# Design review: a minibinder against a rubrerythrin diiron-binding domain protein

Target sequence: MAHHRGLTALEVLGVAIKSEIEAAALYARMADQVGNASLVAKLNFLRQEEEKHRAILEDVYARQFPDVELQLPAKSLVPVVDATALEGLTIPELFQLAMKAEQISADFYAQEADRSRDEIGRTVLRYLSNVEHSHYKMLETEFELGARFPDYYNVDEFHLGDEMVHVGP

Starting binder sequence: ESLLDFDLDDDDIDEFDLIIALIRIATNPPKVVKEGITPEDVQKLFDAIVKAIEENGAGDPDFIDTLDELVKDLKKKIKRLQQ

Backbone model:
Amino acid sequence: MAHHRGLTALEVLGVAIKSEIEAAALYARMADQVGNASLVAKLNFLRQEEEKHRAILEDVYARQFPDVELQLPAKSLVPVVDATALEGLTIPELFQLAMKAEQISADFYAQEADRSRDEIGRTVLRYLSNVEHSHYKMLETEFELGARFPDYYNVDEFHLGDEMVHVGP
Amino acid sequence: ESLLDFDLDDDDIDEFDLIIALIRIATNPPKVVKEGITPEDVQKLFDAIVKAIEENGAGDPDFIDTLDELVKDLKKKIKRLQQ
Repeated sequence: MAHHRGLTALEVLGVAIKSEIEAAALYARMADQVGNASLVAKLNFLRQEEEKHRAILEDVYARQFPDVELQLPAKSLVPVVDATALEGLTIPELFQLAMKAEQISADFYAQEADRSRDEIGRTVLRYLSNVEHSHYKMLETEFELGARFPDYYNVDEFHLGDEMVHVGP
Repeated sequence: ESLLDFDLDDDDIDEFDLIIALIRIATNPPKVVKEGITPEDVQKLFDAIVKAIEENGAGDPDFIDTLDELVKDLKKKIKRLQQ
């Protein structure tokens, strides 16, 4: 029953890097589905954040395992981001999926930071866990706006009562 | 290119950029030596990160402790490399 409950340091980084690649792809798909320019900008910001996470994890990998070619695992950390599972999802369902993915990633990073013997790796994982939690909160806010205001995902400029929500960059 | 390419006294620096700079310094000791980055520079970077975290609400004490350990060890490593 080897490694049933634990991953090696090499495996953790492979899973993490794959997860960041899949998260960026999910945000790109979400940005293509919505018409709200302000929301598109937020989703593209999240995509760029995940690309930055990928880059720093690849740097950590190269430092820890300089002679091992990076090979990503076949199985995803978040099964629901599989391309087949994304087919036919509505915009609210994509947001719920993204929120779940952020929660799973944040938990994974925190747990693997606790187990890490590498000080730099531990620091990166704990930081990324904190960032993924903030991404969850951002998505939760957008999901609740879409649930409360049916046209939210598709308007150029959203008004909440007498307040104006900024659109564009 | 440069590991530390911004003014640490500038209040407009993004928390993420500060964290990334620290990680890059920690992962590239030869470049730290080449660029003349001192233990004092690392301490200033840490202080800026903590300030940014505290200004944004309740900080995560586990992250702050983890970061503090990294900074302490990094300062020792830089000092040894400068000898």

The target was a rubrerythrin diiron-binding domain-containing protein from unclassified Anaerolineae. Its site was helical, with a largely nonpolar patch (Ile56, Val60, Ile120, Thr123, Val124, Tyr127) bordered by charged residues, including Lys52, Glu119, Arg122 and Arg126. The 83-residue binder faced it with helices 1 and 4.

All structures and binding outcomes here came from computation rather than measurement. Every swap was made in the binder, and each mutant was compared with its parent, the best design up to that point.

## 1. Ala26Tyr, Phe63Leu and Leu70Lys

On helix 1, Ala26 touched target Ile120. On helix 4, Phe63 lay against target Arg126 and Tyr127, and Leu70 against target Glu119 and Thr123.

In the model, these swaps appeared to leave the binder far worse at binding, and they were dropped. No reliable pose emerged, so contacts could not explain the loss. Crowding at position 26 or a charge at 70 may have contributed.

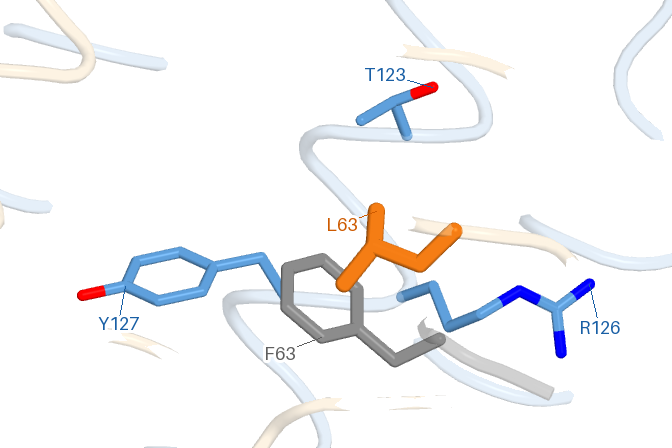
Phe63Leu beside target Thr123, Arg126 and Tyr127, with the old side chain gray, the new one orange and target residues blue. Dashes in these pictures mark polar contacts in a single prediction; the text goes by what most predictions agree on, which may be fewer bonds.

## 2. Ile20Glu and Phe63Leu

Ile20, on helix 1, rested on target Ile56, while Phe63 met target Arg126 and Tyr127.

Swapping in this pair was predicted to make a far stronger binder, which became the parent. Leu63 kept the old partners and added target Asn130, whereas Glu20 only grazed Ile56. Binder Glu15 gained a hydrogen bond to target Tyr127, and binder Phe16 reached target Ile56. The smaller leucine may have let the helices seat better, though neither swap was tested alone.

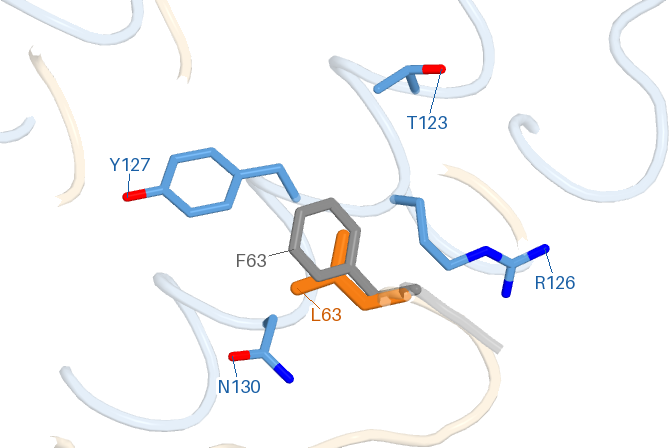
Phe63Leu with target Thr123, Arg126, Tyr127 and Asn130.

## 3. Thr27Leu, Asp65Lys and Thr66Asp

Thr27, on helix 1, touched target Arg63 and Ile120. On helix 4, Thr66 met target Arg122, Thr123 and Arg126, while Asp65 had no lasting partner.

Per the model, the swaps probably boosted affinity, and all three were carried into the new parent. Leu27 packed against target Asp59, Val60 and Ile120, Asp66 formed salt bridges with target Arg122 and Arg126, and Lys65 stayed free. Binder Phe16 left target Lys52 and gained Asn130, Val131 and Ser134, while binder Glu15 lost target Tyr127. Charge pairing and added nonpolar packing were both plausible causes.

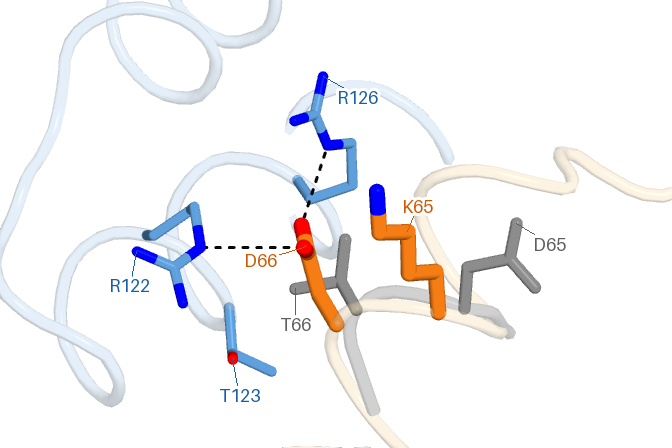
Thr66Asp and Asp65Lys with target Arg122, Thr123 and Arg126.

## 4. Ala58Phe and Glu69Ser

Ala58 sat in a loop, off the interface. Glu69, on helix 4, formed a salt bridge with target Arg122 but lay near the like-charged target Glu119.

This mutant's computed binding was on par with that of the parent, which was kept. Ser69 hydrogen-bonded to Glu119, and Phe58 brushed target Asn130. Relief from repulsion may have offset the lost salt bridge.

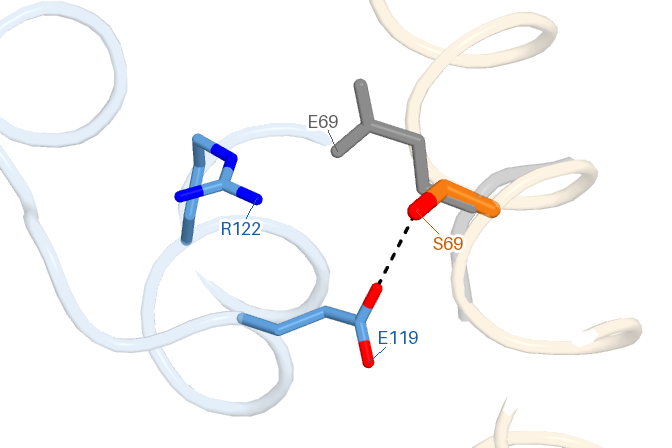
Glu69Ser with target Glu119 and Arg122.

## 5. Ala58Phe and Asp73Ser

Asp73, on helix 4, rested against target Glu119, acid beside acid. Ala58 had no steady partner.

Under these swaps, the predicted interaction was essentially unaffected, and the parent stayed. Ser73 hydrogen-bonded to Glu119, while Phe58 made no lasting contact. The neighbouring acids had apparently cost little, perhaps because they lay at the interface's edge.

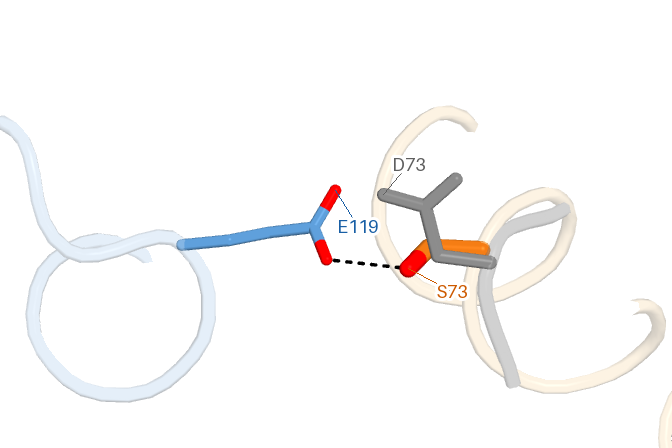
Asp73Ser beside target Glu119.

## 6. Glu35Gln, Ala58Phe and Glu69Ser

Neither Glu35, on helix 2, nor Ala58 engaged the target. Glu69 lay by target Glu119 and Arg122.

Carrying these swaps, the binder was expected to attach about as firmly as before, and none was kept. Ser69 again exchanged the salt bridge for a hydrogen bond to Glu119. Gln35 and Phe58 found no partners, which probably explained why they added nothing.

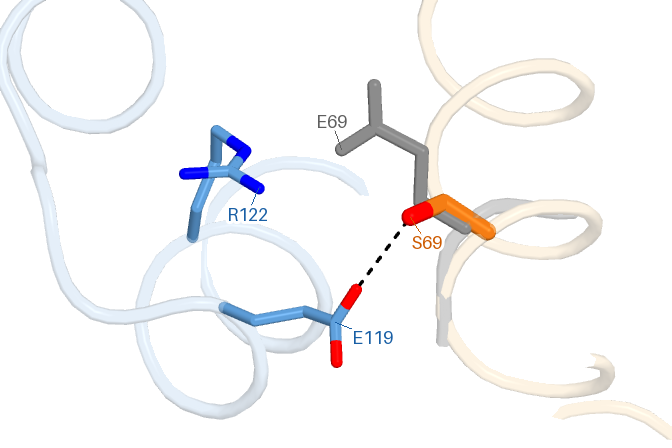
Glu69Ser near target Glu119 and Arg122.

## 7. Leu27Asp and Asp66Glu

Leu27 lay against target Asp59, Val60 and Ile120, and Asp66 bridged target Arg122 and Arg126.

In the model, this pair appeared to make binding far worse, and the parent was retained. The pose shifted, leaving Asp27 against only target Arg63. Glu66 touched both Arg122 and Arg126 but bridged only the latter. Binder Phe16 lost target Asn130, Val131 and Ser134, and new bonds from binder Asp14 and Glu15 to target Lys52 and Tyr127 did not compensate. An acid probably suited leucine's nonpolar patch poorly, and glutamate may have been too long to pair with both arginines.

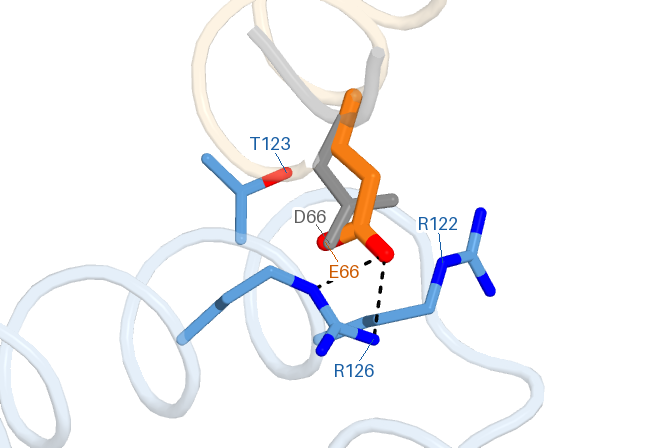
Asp66Glu with target Arg122, Thr123 and Arg126.

## 8. Glu20Leu, Leu63Tyr and Asp66Arg

In this parent, Glu20 formed a salt bridge with target Lys52. Leu63 touched target Arg126, Tyr127 and Asn130, and Asp66 paired with target Arg122 and Arg126.

The swaps were predicted to give a much weaker binder and were discarded. In a shifted pose, Leu20 met target Lys52, Ile56 and Tyr127, but Tyr63 and Arg66 held no steady contacts, and binder Asp60 lost target Asn130. Repulsion between Arg66 and the target arginines was a likely contributor.

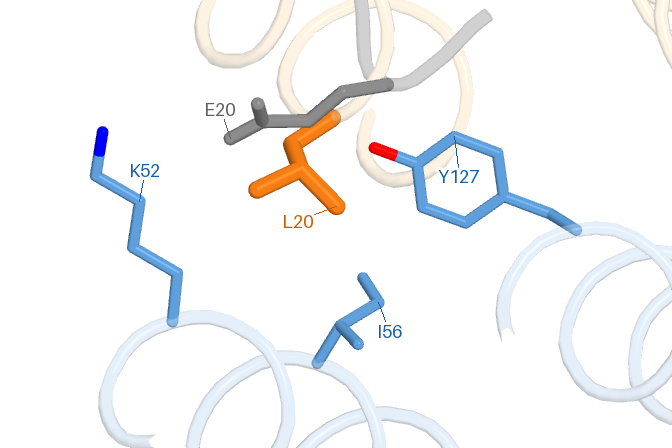
Glu20Leu with target Lys52, Ile56 and Tyr127.

## 9. Glu55Lys, Ala58Phe and Leu67Val

Leu67, on helix 4, leaned on target Thr123. Glu55, on helix 3, and Ala58 were off the interface.

Per the model, these swaps probably did not alter affinity, so the parent stood. Val67 scarcely reached Thr123, and Lys55 and Phe58 stayed unengaged. Binder Glu20 gained target Ile56, while binder Phe16 lost target Ser134. Leucine's full length seemed dispensable here.

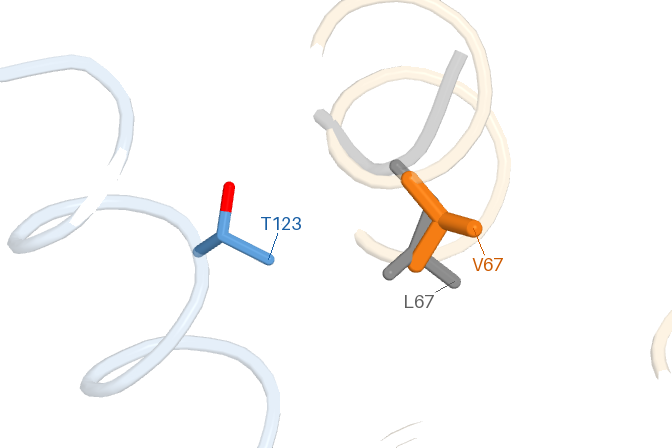
Leu67Val beside target Thr123.

## 10. Leu67Val and Asp73Ser

Leu67 touched target Thr123, and Asp73 touched target Glu119.

The mutant's modelled binding roughly matched the parent's, and neither swap was adopted. Val67 grazed Thr123, Ser73 hydrogen-bonded to Glu119, and binder Asp66 gained a backbone hydrogen bond with Thr123. Both positions appeared to tolerate smaller side chains.

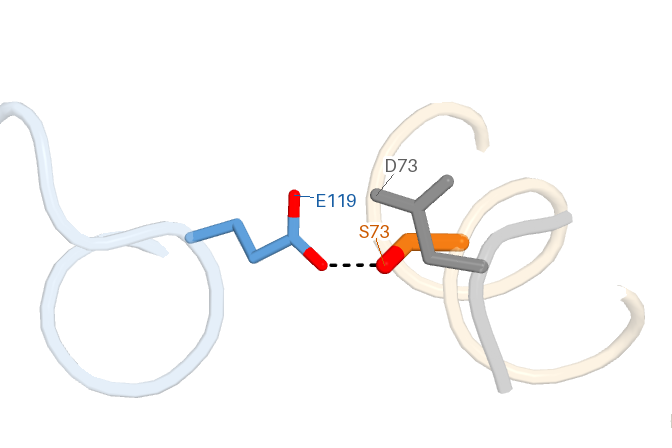
Asp73Ser with target Glu119.

## 11. Leu63Thr and Leu70Tyr

Leu63 sat against target Arg126, Tyr127 and Asn130. Two turns along helix 4, Leu70 met target Glu119 and Thr123.

Under this pair, the interaction was predicted to be strongly disfavored, and the parent remained. There was no dependable pose to inspect. Threonine may have offered too little nonpolar surface, or tyrosine too much bulk.

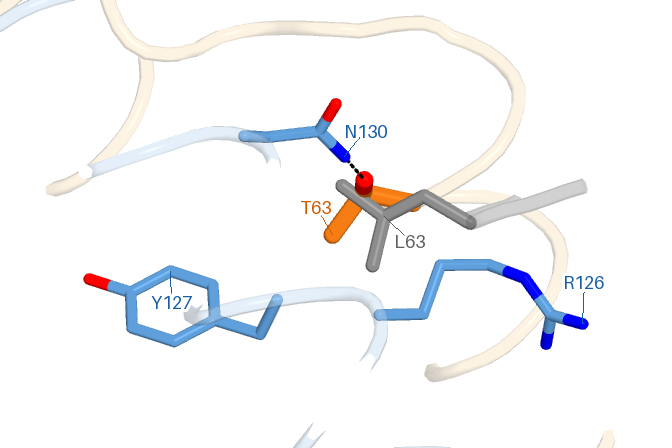
Leu63Thr with target Arg126, Tyr127 and Asn130.

## 12. Glu20Gly, Leu67Val and Asp73Thr

Glu20 paired with target Lys52, Leu67 touched target Thr123, and Asp73 lay against target Glu119.

Carrying these swaps, the binder was expected to attach with similar firmness, and the parent was kept. Gly20 barely met target Tyr127, Val67 skimmed Thr123, and Thr73 packed against and hydrogen-bonded to Glu119. Binder Phe16 and Leu70 gained backbone hydrogen bonds with target Tyr127 and Glu119, respectively. The Lys52 salt bridge therefore seemed inessential.

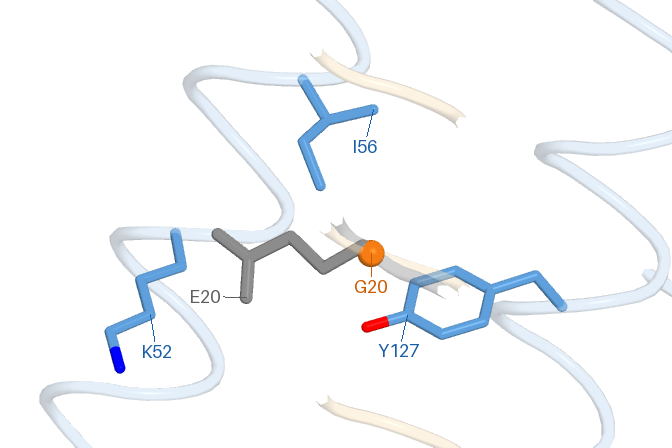
Glu20Gly with target Lys52, Ile56 and Tyr127.

## 13. Glu69Ser and Asp73Ser

Both binder acids lay near target Glu119, and Glu69 also bridged to target Arg122.

Per the model, replacing both probably left affinity unchanged, and the swaps were not retained. Each serine hydrogen-bonded to Glu119, and binder Glu20 gained target Ile56. The repulsion was presumably mild, or its removal was balanced by losing the salt bridge.

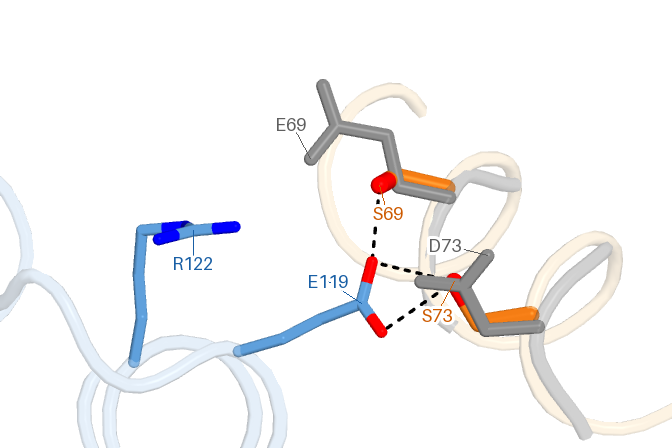
Glu69Ser and Asp73Ser with target Glu119 and Arg122.

## 14. Glu69Ser and Lys76Glu

Glu69 sat by target Glu119 and Arg122, while Lys76, farther along helix 4, had no steady partner.

This mutant's predicted binding was level with that of the parent, which stayed. Ser69 again hydrogen-bonded to Glu119. Glu76 remained out of contact, the likely reason that reversing its charge mattered little.

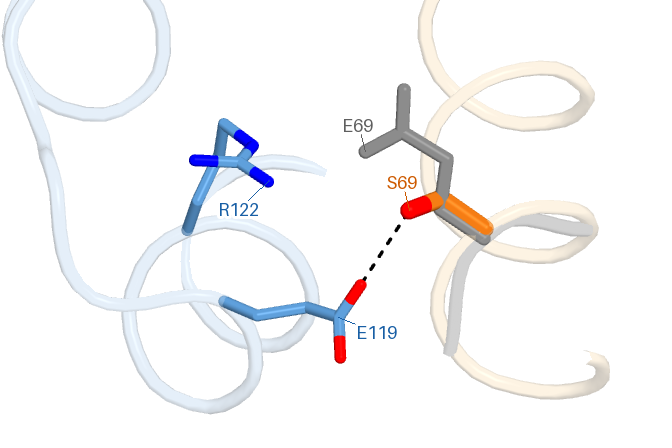
Glu69Ser beside target Glu119 and Arg122.

## 15. Asp60Asn and Leu63Trp

Asp60, in the loop before helix 4, hydrogen-bonded to target Asn130. Leu63 touched that residue along with target Arg126 and Tyr127.

Under these swaps, the modelled interaction was heavily disfavored, and both were dropped. Asn60 lost contact, Trp63 kept Arg126 and Asn130 but lost Tyr127, and binder Asp62 and Leu67 came away from target Arg126 and Thr123. The large ring may have propped helix 4 off the surface, though the lost hydrogen bond could also have mattered.

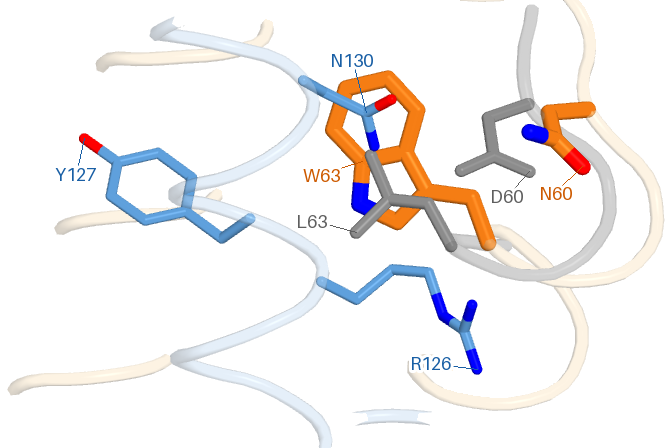
Leu63Trp and Asp60Asn with target Arg126, Tyr127 and Asn130.

## 16. Asp60Glu, Leu63Gln and Leu70Arg

Asp60 bonded to target Asn130, Leu63 lay on target Arg126, Tyr127 and Asn130, and Leu70 met target Glu119 and Thr123.

Carrying these swaps, the binder was predicted to attach far less firmly, and the parent was kept. No trustworthy pose was available to show why. Replacing both leucines with polar side chains probably removed packing that nearby Glu119 could not make up for by attracting Arg70.

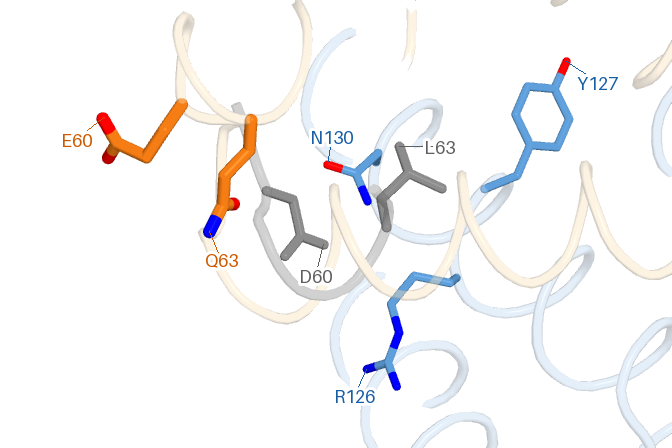
Leu63Gln and Asp60Glu laid onto the parent's pose, with target Arg126, Tyr127 and Asn130.

## The best design and what the target wants

Mutant 3 was the best overall, carrying Ile20Glu, Thr27Leu, Phe63Leu, Asp65Lys and Thr66Asp. Its interface was confidently modelled, and its predicted binding was far better than the starting design's.

Final sequence: ESLLDFDLDDDDIDEFDLIEALIRIALNPPKVVKEGITPEDVQKLFDAIVKAIEENGAGDPDLIKDLDELVKDLKKKIKRLQQ

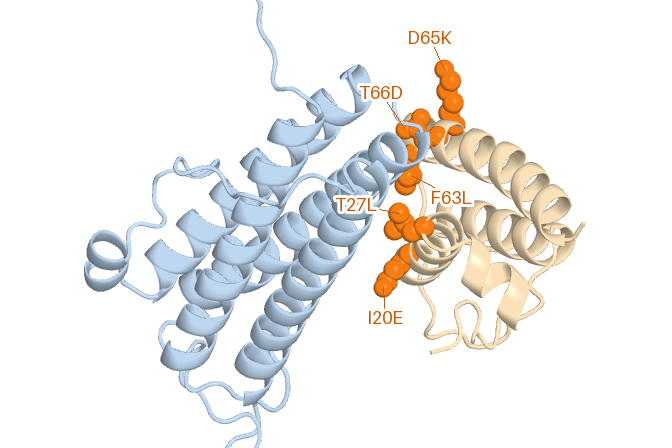
The whole final complex, with the target pale blue, the binder pale orange and side chains changed from the start as orange spheres.

The predictions favored medium-sized nonpolar side chains on the binder: Leu27 against target Val60 and Ile120, Leu63 against target Arg126 and Tyr127, and Leu70 against target Thr123. They also favored short acids, with Asp66 pairing with target Arg122 and Arg126, and Asp60 bonding to target Asn130. Binder Phe16, Ile19 and Ile23 supplied further packing around target Tyr127 but were never varied.

Mutants fared poorly in the model when they introduced aromatic or polar residues at binder position 63, charged or aromatic residues at 70, aspartate at 27, or glutamate or arginine at 66. Since swaps always came in groups, these individual preferences remained inferences. Removing the acids at binder positions 69 and 73, shortening 67, or altering 35, 55, 58 and 76 brought no predicted gain.